The binder covers a patch of 2-amino-4-hydroxy-6-hydroxymethyldihydropteridine pyrophosphokinase from Bacteroidales where a loop bearing leucine and proline lies between the end of a helix and the edges of nearby strands. The patch is nonpolar in the middle, with polar side chains and backbone groups around the rim.

Target: MYVYFSLGTNLGDKEHNLRLAVRKIEERVGKVISLSAFYTTAPWGFSSEHTFLNAAACVETLLPPLSVLHFTQEIEREMGRTHKSVGRVYSDRVIDIDLLLYGDQVLDTPELKLPHPLMHERRFVLEPLVEIAPDLVHPVLKKKMLELL

Starting binder, a 94-residue minibinder: ESEEELFRRIWRRYRNSDNPDERRILQALRQLQRRLQEGRFSEREADRLIRQARRALRVYEEIFRNSDNPDYQEFLRLLRRMIRRLEREREELQ

Modelled complex:
Amino acid sequence: MYVYFSLGTNLGDKEHNLRLAVRKIEERVGKVISLSAFYTTAPWGFSSEHTFLNAAACVETLLPPLSVLHFTQEIEREMGRTHKSVGRVYSDRVIDIDLLLYGDQVLDTPELKLPHPLMHERRFVLEPLVEIAPDLVHPVLKKKMLELL
Amino acid sequence: ESEEELFRRIWRRYRNSDNPDERRILQALRQLQRRLQEGRFSEREADRLIRQARRALRVYEEIFRNSDNPDYQEFLRLLRRMIRRLEREREELQ
């Protein structure tokens, strides 16, 4: 099954964070089929150290959607464990991993909504995704990724 | 009944199922079968695939635990057989 992820980071060594997340995904979720270039997004009025670096990845998995979600959350927690001395409950997150699509499946549960409900509204998601899968059809909107950008 | 014959029978019966869990395990079985047919594993690739297939087995065992559909035991049996084939392939690489 082909699974599509959006990856984002705005802390530390951003390129390293994205590559490490991709390695962890390949170890736990499945073979990485493609990875986009890394796209920089600068929030209005902020310095380069507050910019986001974003990518999209396609992964081939044997796992059902909730298991994929579980592993991405585990990876986020592992990478978000920093040397901060303040409150363990509020550890900063180094990486965001969003599950965008799981094949052409539509899922609407409290735990997981697929396709990701906001992916079509987010340029930082669509730009990298169009690079690796321009002709992929959104199973609800019935439009190609390229048409959503 | 051979592994291939069992897979083909189950595939034909369930490929158009309305149950997404049935479709998902069938796609996992098809993916494993194709990868086993391709062969040529590195040790790292074989280890990764065995880990993922074992995780998938545990998840599908849980999903199907309360079902009275006897074909679900055939899905799980197929998955276990494919895992054993992966393990044999891994051993041959040493």
């Amino acid at each position: 099954m082909y699974v599509y992820f959006s990856l984002g980071t705005n802390l530390g060594d951003k390129e390293h964070n994205l590559r490490l997340a991709v390695r962890k995904i390949e170890e736990r979720v499945g073979k990485v089929i493609s990875l986009s270039a890394f796209y920089t997004t600068a929030p209005w009025g902020f310095s380069s150290e507050h910019t986001f670096l974003n990518a999209a990845a396609c992964v081939e998995t044997l796992l059902p959607p909730l298991s994929v979600l579980h592993f991405t959350q585990e990876i986020e927690r592992e990478m978000g464990r920093t040397h901060k001395s303040v409150g363990r409950v509020y550890s900063d997150r180094v990486i965001d991993i969003d599950l965008l699509l799981y094949g052409d499946q539509v899922l609407d549960t409290p735990e997981l909504k697929l396709p990701h409900p906001l992916m079509h509204e987010r340029r930082f998601v669509l730009e990298p995704l169009v690079e690796i899968a321009p002709d992929l059809v959104h199973p609800v909107l019935k439009k190609k990724m390229l048409e959503l950008l | 009944e051979s592994e291939e014959e069992l897979f083909r029978r189950i595939w034909r019966r369930y490929r158009n199922s309305d149950n997404p869990d049935e479709r998902r395990i069938l796609q996992a079985l098809r993916q494993l079968q194709r990868r086993l047919q391709e062969g040529r594993f590195s040790e790292r690739e074989a280890d990764r695939l065995i880990r993922q297939a074992r995780r998938a087995l545990r998840v599908y065992e849980e999903i199907f635990r309360n079902s009275d559909n006897p074909d679900y035991q055939e899905f799980l049996r197929l998955l276990r057989r494919m895992i054993r084939r992966l393990e044999r392939e891994r051993e041959e690489l040493q």

The binder's second and third helices meet target L62 and P64 and reach outward to the rim. All structures and outcomes here come from a prediction model rather than measurement, so real binding may differ. Each step is made on the running best and compared with it.

## Step 1: Q31E

Q31E is predicted to diminish binding sharply. Binder Q31, on helix 2, hydrogen-bonds to the backbone of target M1 and rests against target E60 and L62. With glutamate, the model cannot place the binder reliably. The likely trouble is that glutamate loses the amide's hydrogen-bond donor and brings a negative charge close to E60.

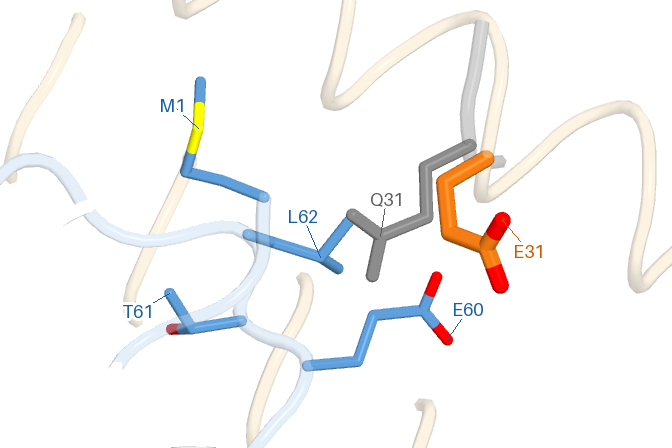
Q31E beside target M1, E60, T61 and L62, with the old side chain gray, the new one orange and target residues blue. Dashes in these pictures mark polar contacts in a single prediction; the text goes by what most predictions agree on, which may be fewer bonds.

## Step 2: A53S

With A53S, predicted affinity decreases. Binder A53, on helix 3, only grazes target L62, and the serine variant has no dependable docked position. So faint a contact explains little, though serine is more polar and less favorable in a helix.

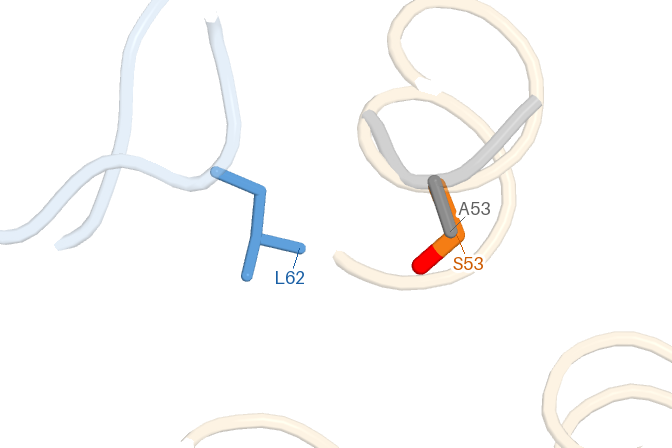
A53S shown with target L62.

## Step 3: Y60F

The Y60F variant is expected to be a much weaker binder. Binder Y60, on helix 3, lies against target P64, and its replacement leaves the binding mode uncertain. Phenylalanine keeps the ring, which suggests that the hydroxyl matters, although no hydrogen bond from it to the target is evident.

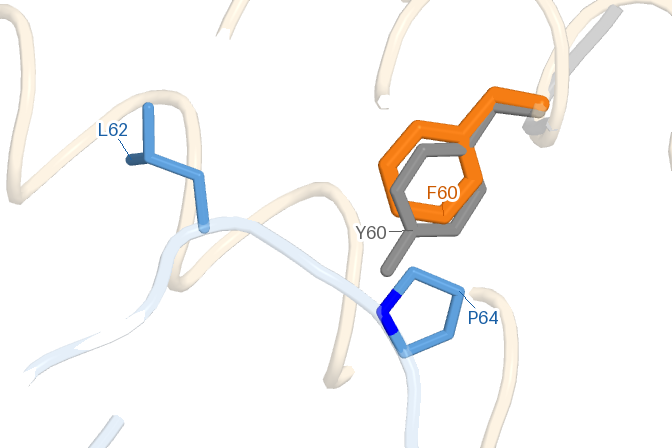
Y60F laid onto the earlier design's pose, near target L62 and P64.

## Step 4: A56Y

A56Y is predicted to diminish binding. The methyl of binder A56, on helix 3, sits against target L62, whereas tyrosine yields no convincing complex. A large ring probably cannot fit where the helix runs so close to the loop.

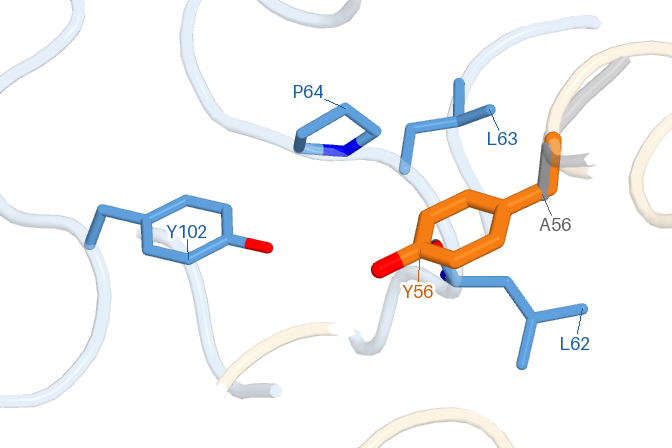
A56Y overlaid on the earlier design's pose, with target L62, L63, P64 and Y102.

## Step 5: V59A

Predicted affinity increases substantially with V59A. This helix 3 position touches target P64 both before and after, so the contacts alone do not explain the gain. Alanine may let the helix settle more comfortably against the proline, and it favors helical structure more than β-branched valine does. V59A becomes the running best.

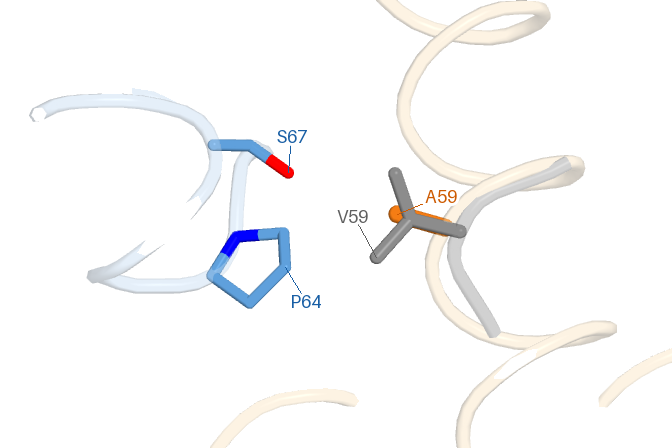
V59A next to target P64 and S67.

## Step 6: A28G

A28G is expected to make a far weaker binder. Binder A28, on helix 2, nestles against target L62, while glycine hardly reaches it. Removing the methyl probably leaves a gap in the nonpolar center and may also loosen the helix.

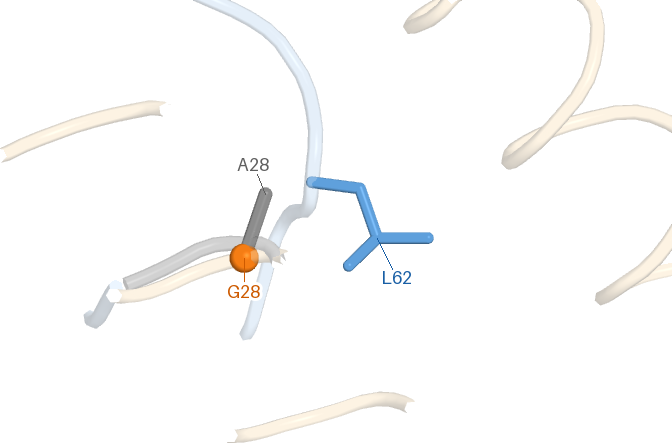
A28G shown with target L62.

## Step 7: L32K

For L32K, predicted affinity decreases steeply. Binder L32, on helix 2, makes a leucine-to-leucine contact with target L62, and the lysine variant cannot be docked with confidence. A charged group is presumably costly to bury against this greasy surface.

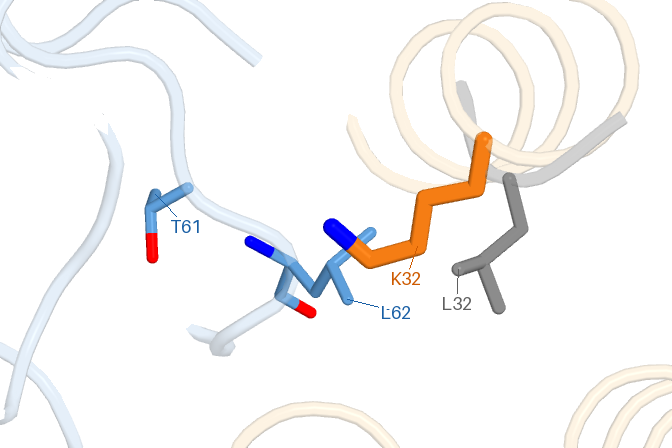
L32K superimposed on the earlier design's pose, beside target T61 and L62.

## Step 8: R24E

R24E is predicted to diminish binding. In the running best, binder R24 on helix 2 lies along target P65, Y102 and Q105 and hydrogen-bonds to Q105. Glutamate still touches those residues but loses the hydrogen bond, which plausibly accounts for the decline.

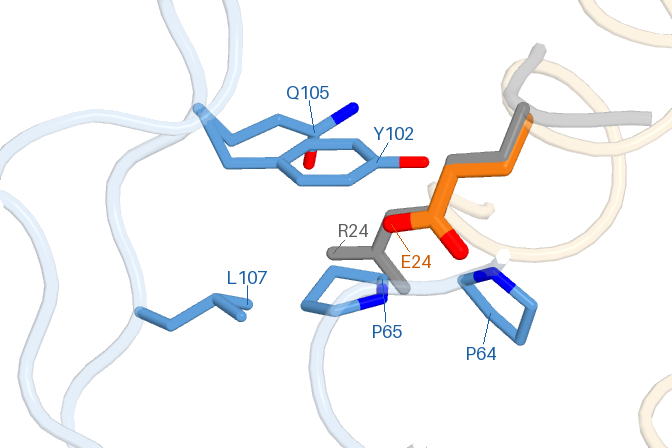
R24E among target P64, P65, Y102, Q105 and L107.

## Step 9: I63Y

With I63Y, the design is expected to be a much weaker binder. Isoleucine and tyrosine at this helix 3 position both contact target P64, so no lost contact explains the result. The long, flat side chain may simply fit the space less well.

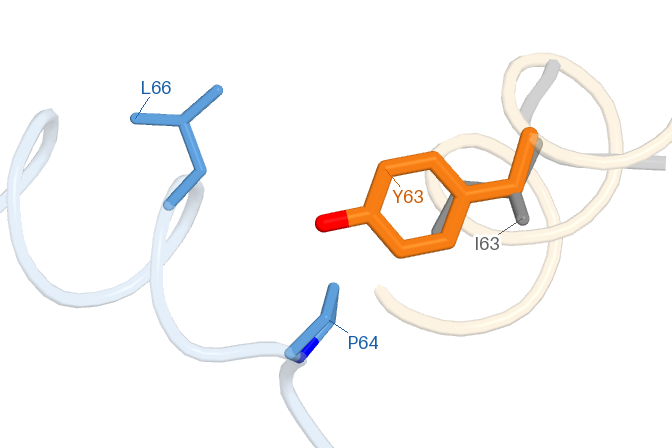
I63Y near target P64 and L66.

## Step 10: E4A

Predicted affinity decreases with E4A. The position is on binder helix 1, and neither residue has a consistent contact with the target. Any effect is presumably indirect, perhaps through the binder's own fold or charge.

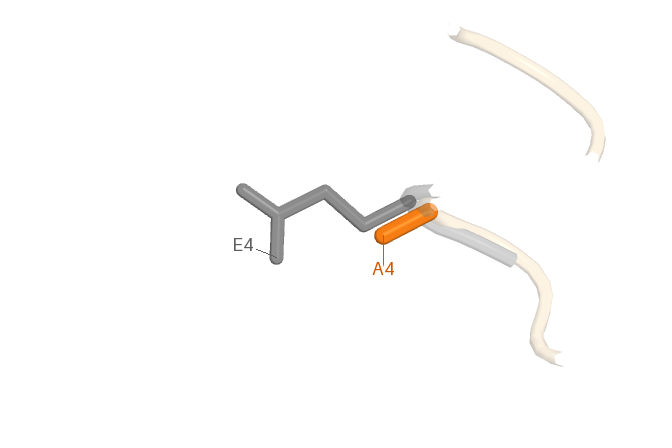
E4A, with no target residue close enough to be drawn.

## Step 11: Q31K

Q31K is predicted to diminish binding greatly. Lysine stays against target E60 and L62 and forms a salt bridge with E60. However, the hydrogen bond to the target M1 backbone disappears, as does the contact between binder Q27 and M1. Since both charges fare badly at position 31, the neutral amide's bond to the backbone seems more valuable than charge pairing.

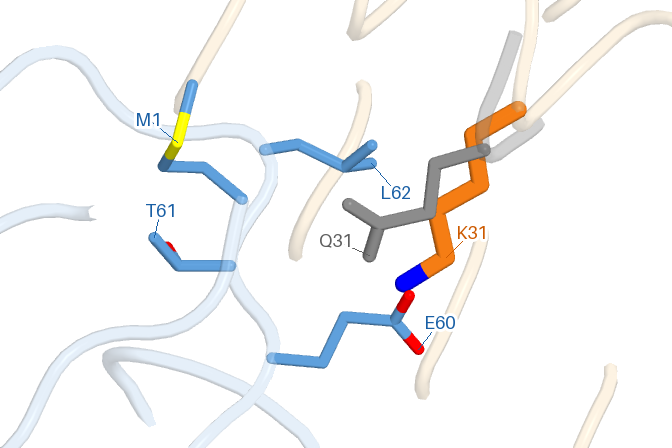
Q31K alongside target M1, E60, T61 and L62.

## Step 12: I63L

I63L brings a large decrease in predicted affinity. Binder I63 sits firmly against target P64, but leucine only brushes it. The two side chains are isomers, so this result, together with the tyrosine one, suggests that the position depends on isoleucine's particular shape.

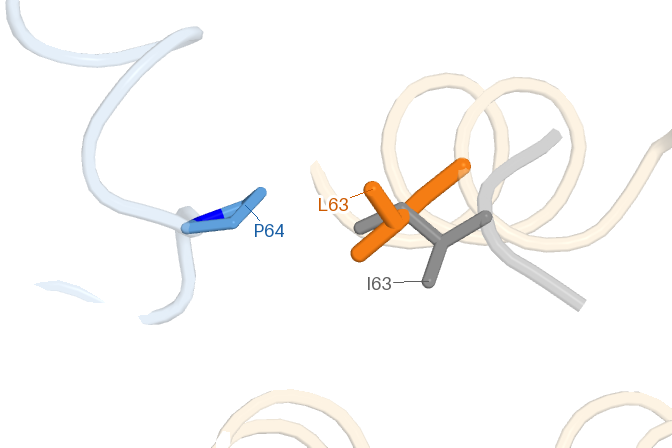
I63L shown with target P64.

## Step 13: R24W

R24W is predicted to boost binding. Tryptophan keeps arginine's contacts with target P65, Y102 and Q105, still hydrogen-bonds to Q105, and extends to target L107. Elsewhere, binder R23 gains a hydrogen bond to Q105 and binder Q52 meets target G30, while binder R55 loses its bond to the target R28 backbone.

The indole plausibly suits this spot because it offers a broad nonpolar face along with a hydrogen-bond donor, both of which glutamate lacks. R24W joins V59A in the running best.

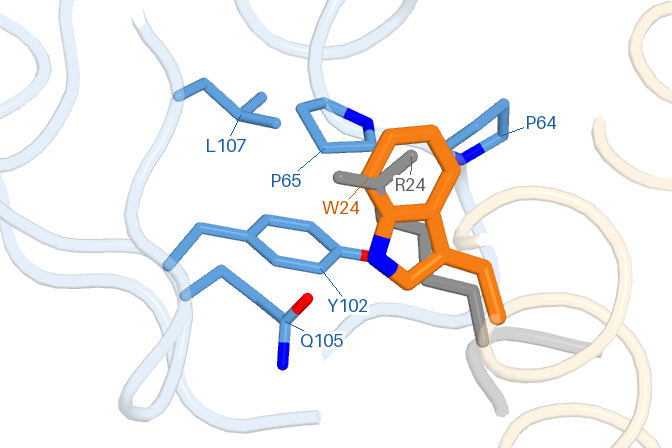
R24W among target P64, P65, Y102, Q105 and L107.

## Step 14: R55A

The R55A variant is expected to be a stronger binder. Going into this step, binder R55 on helix 3 hydrogen-bonds to the backbone of target E27 and leans on target R28 and F71. Alanine retains only the F71 contact. Binder Q52, however, gives up target G30, bonds to the E27 backbone and comes against target R28 and V29.

Trimming the arginine may give Q52 room at the end of the target helix, and it removes a positive charge near R28. R55A is carried forward.

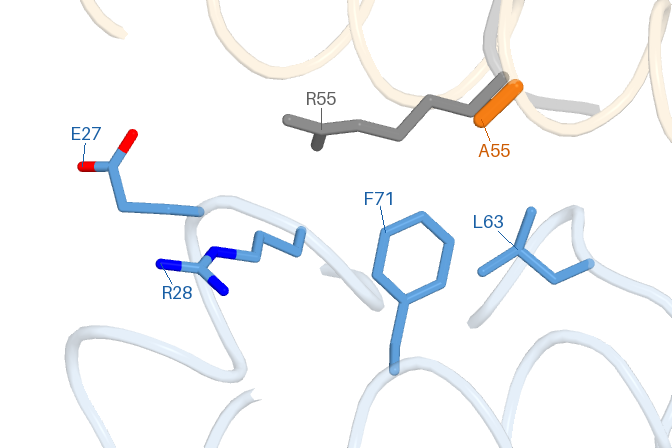
R55A near target E27, R28, L63 and F71.

## Step 15: L49M

L49M leaves predicted affinity essentially unchanged. Binder L49, on helix 3, is only marginally in touch with target L62, and methionine makes no lasting target contact. Binder Q52 also loses its contact with target V29, at no apparent cost. The running best keeps leucine.

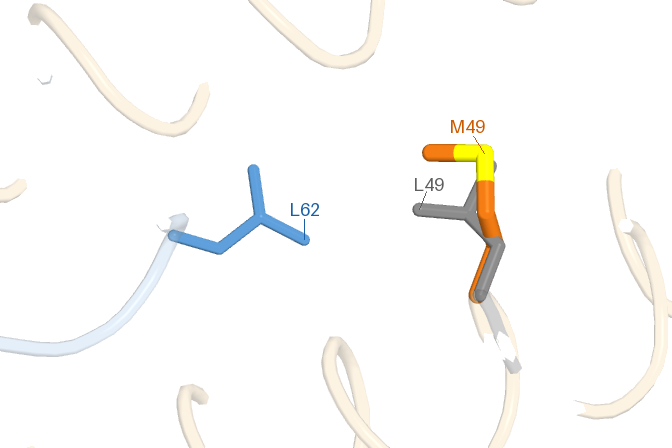
L49M shown with target L62.

## What the predictions favor

The best design overall is R24W+R55A+V59A. It has a confidently modelled interface and is expected to be a much stronger binder than the starting design.

Final binder: ESEEELFRRIWRRYRNSDNPDERWILQALRQLQRRLQEGRFSEREADRLIRQARAALRAYEEIFRNSDNPDYQEFLRLLRRMIRRLEREREELQ

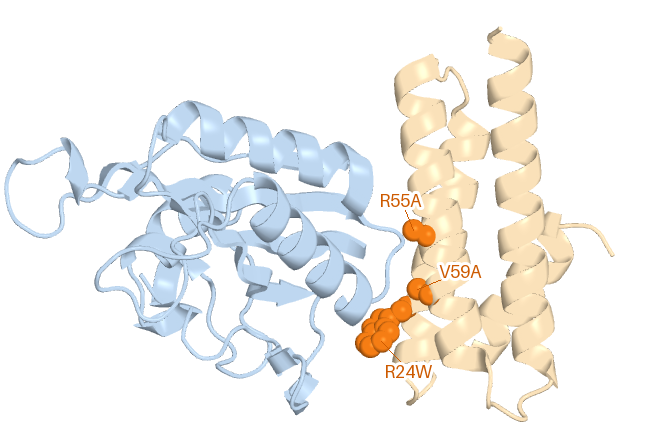
The whole final complex, with the target pale blue, the binder pale orange and side chains that differ from the start as orange spheres.

At the center, the predictions favor a close nonpolar fit. Target L62 is covered by binder A28, L32 and A56, and target P64 by binder A59, Y60 and I63. Alanine suits positions 28, 56 and 59, leucine suits 32, and positions 60 and 63 prefer tyrosine and isoleucine even over close relatives.

At the rim, they favor glutamine at binder position 31 to bond with the target M1 backbone. Tryptophan at 24 covers target P65, Y102 and L107 while bonding to Q105. A small residue at 55 sits by target F71 and appears to help binder Q52 reach the backbone of target E27. Binder R23, R48 and R51 add polar links to target Q105, E26 and E27 respectively, though none is tested by substitution.

The predictions argue against glutamate or lysine at binder position 31, lysine at 32, glutamate at 24, glycine at 28 and a bulky ring at 56 or 63. Even A53S and E4A lower predicted affinity, so a position with little or no target contact is not automatically free to change.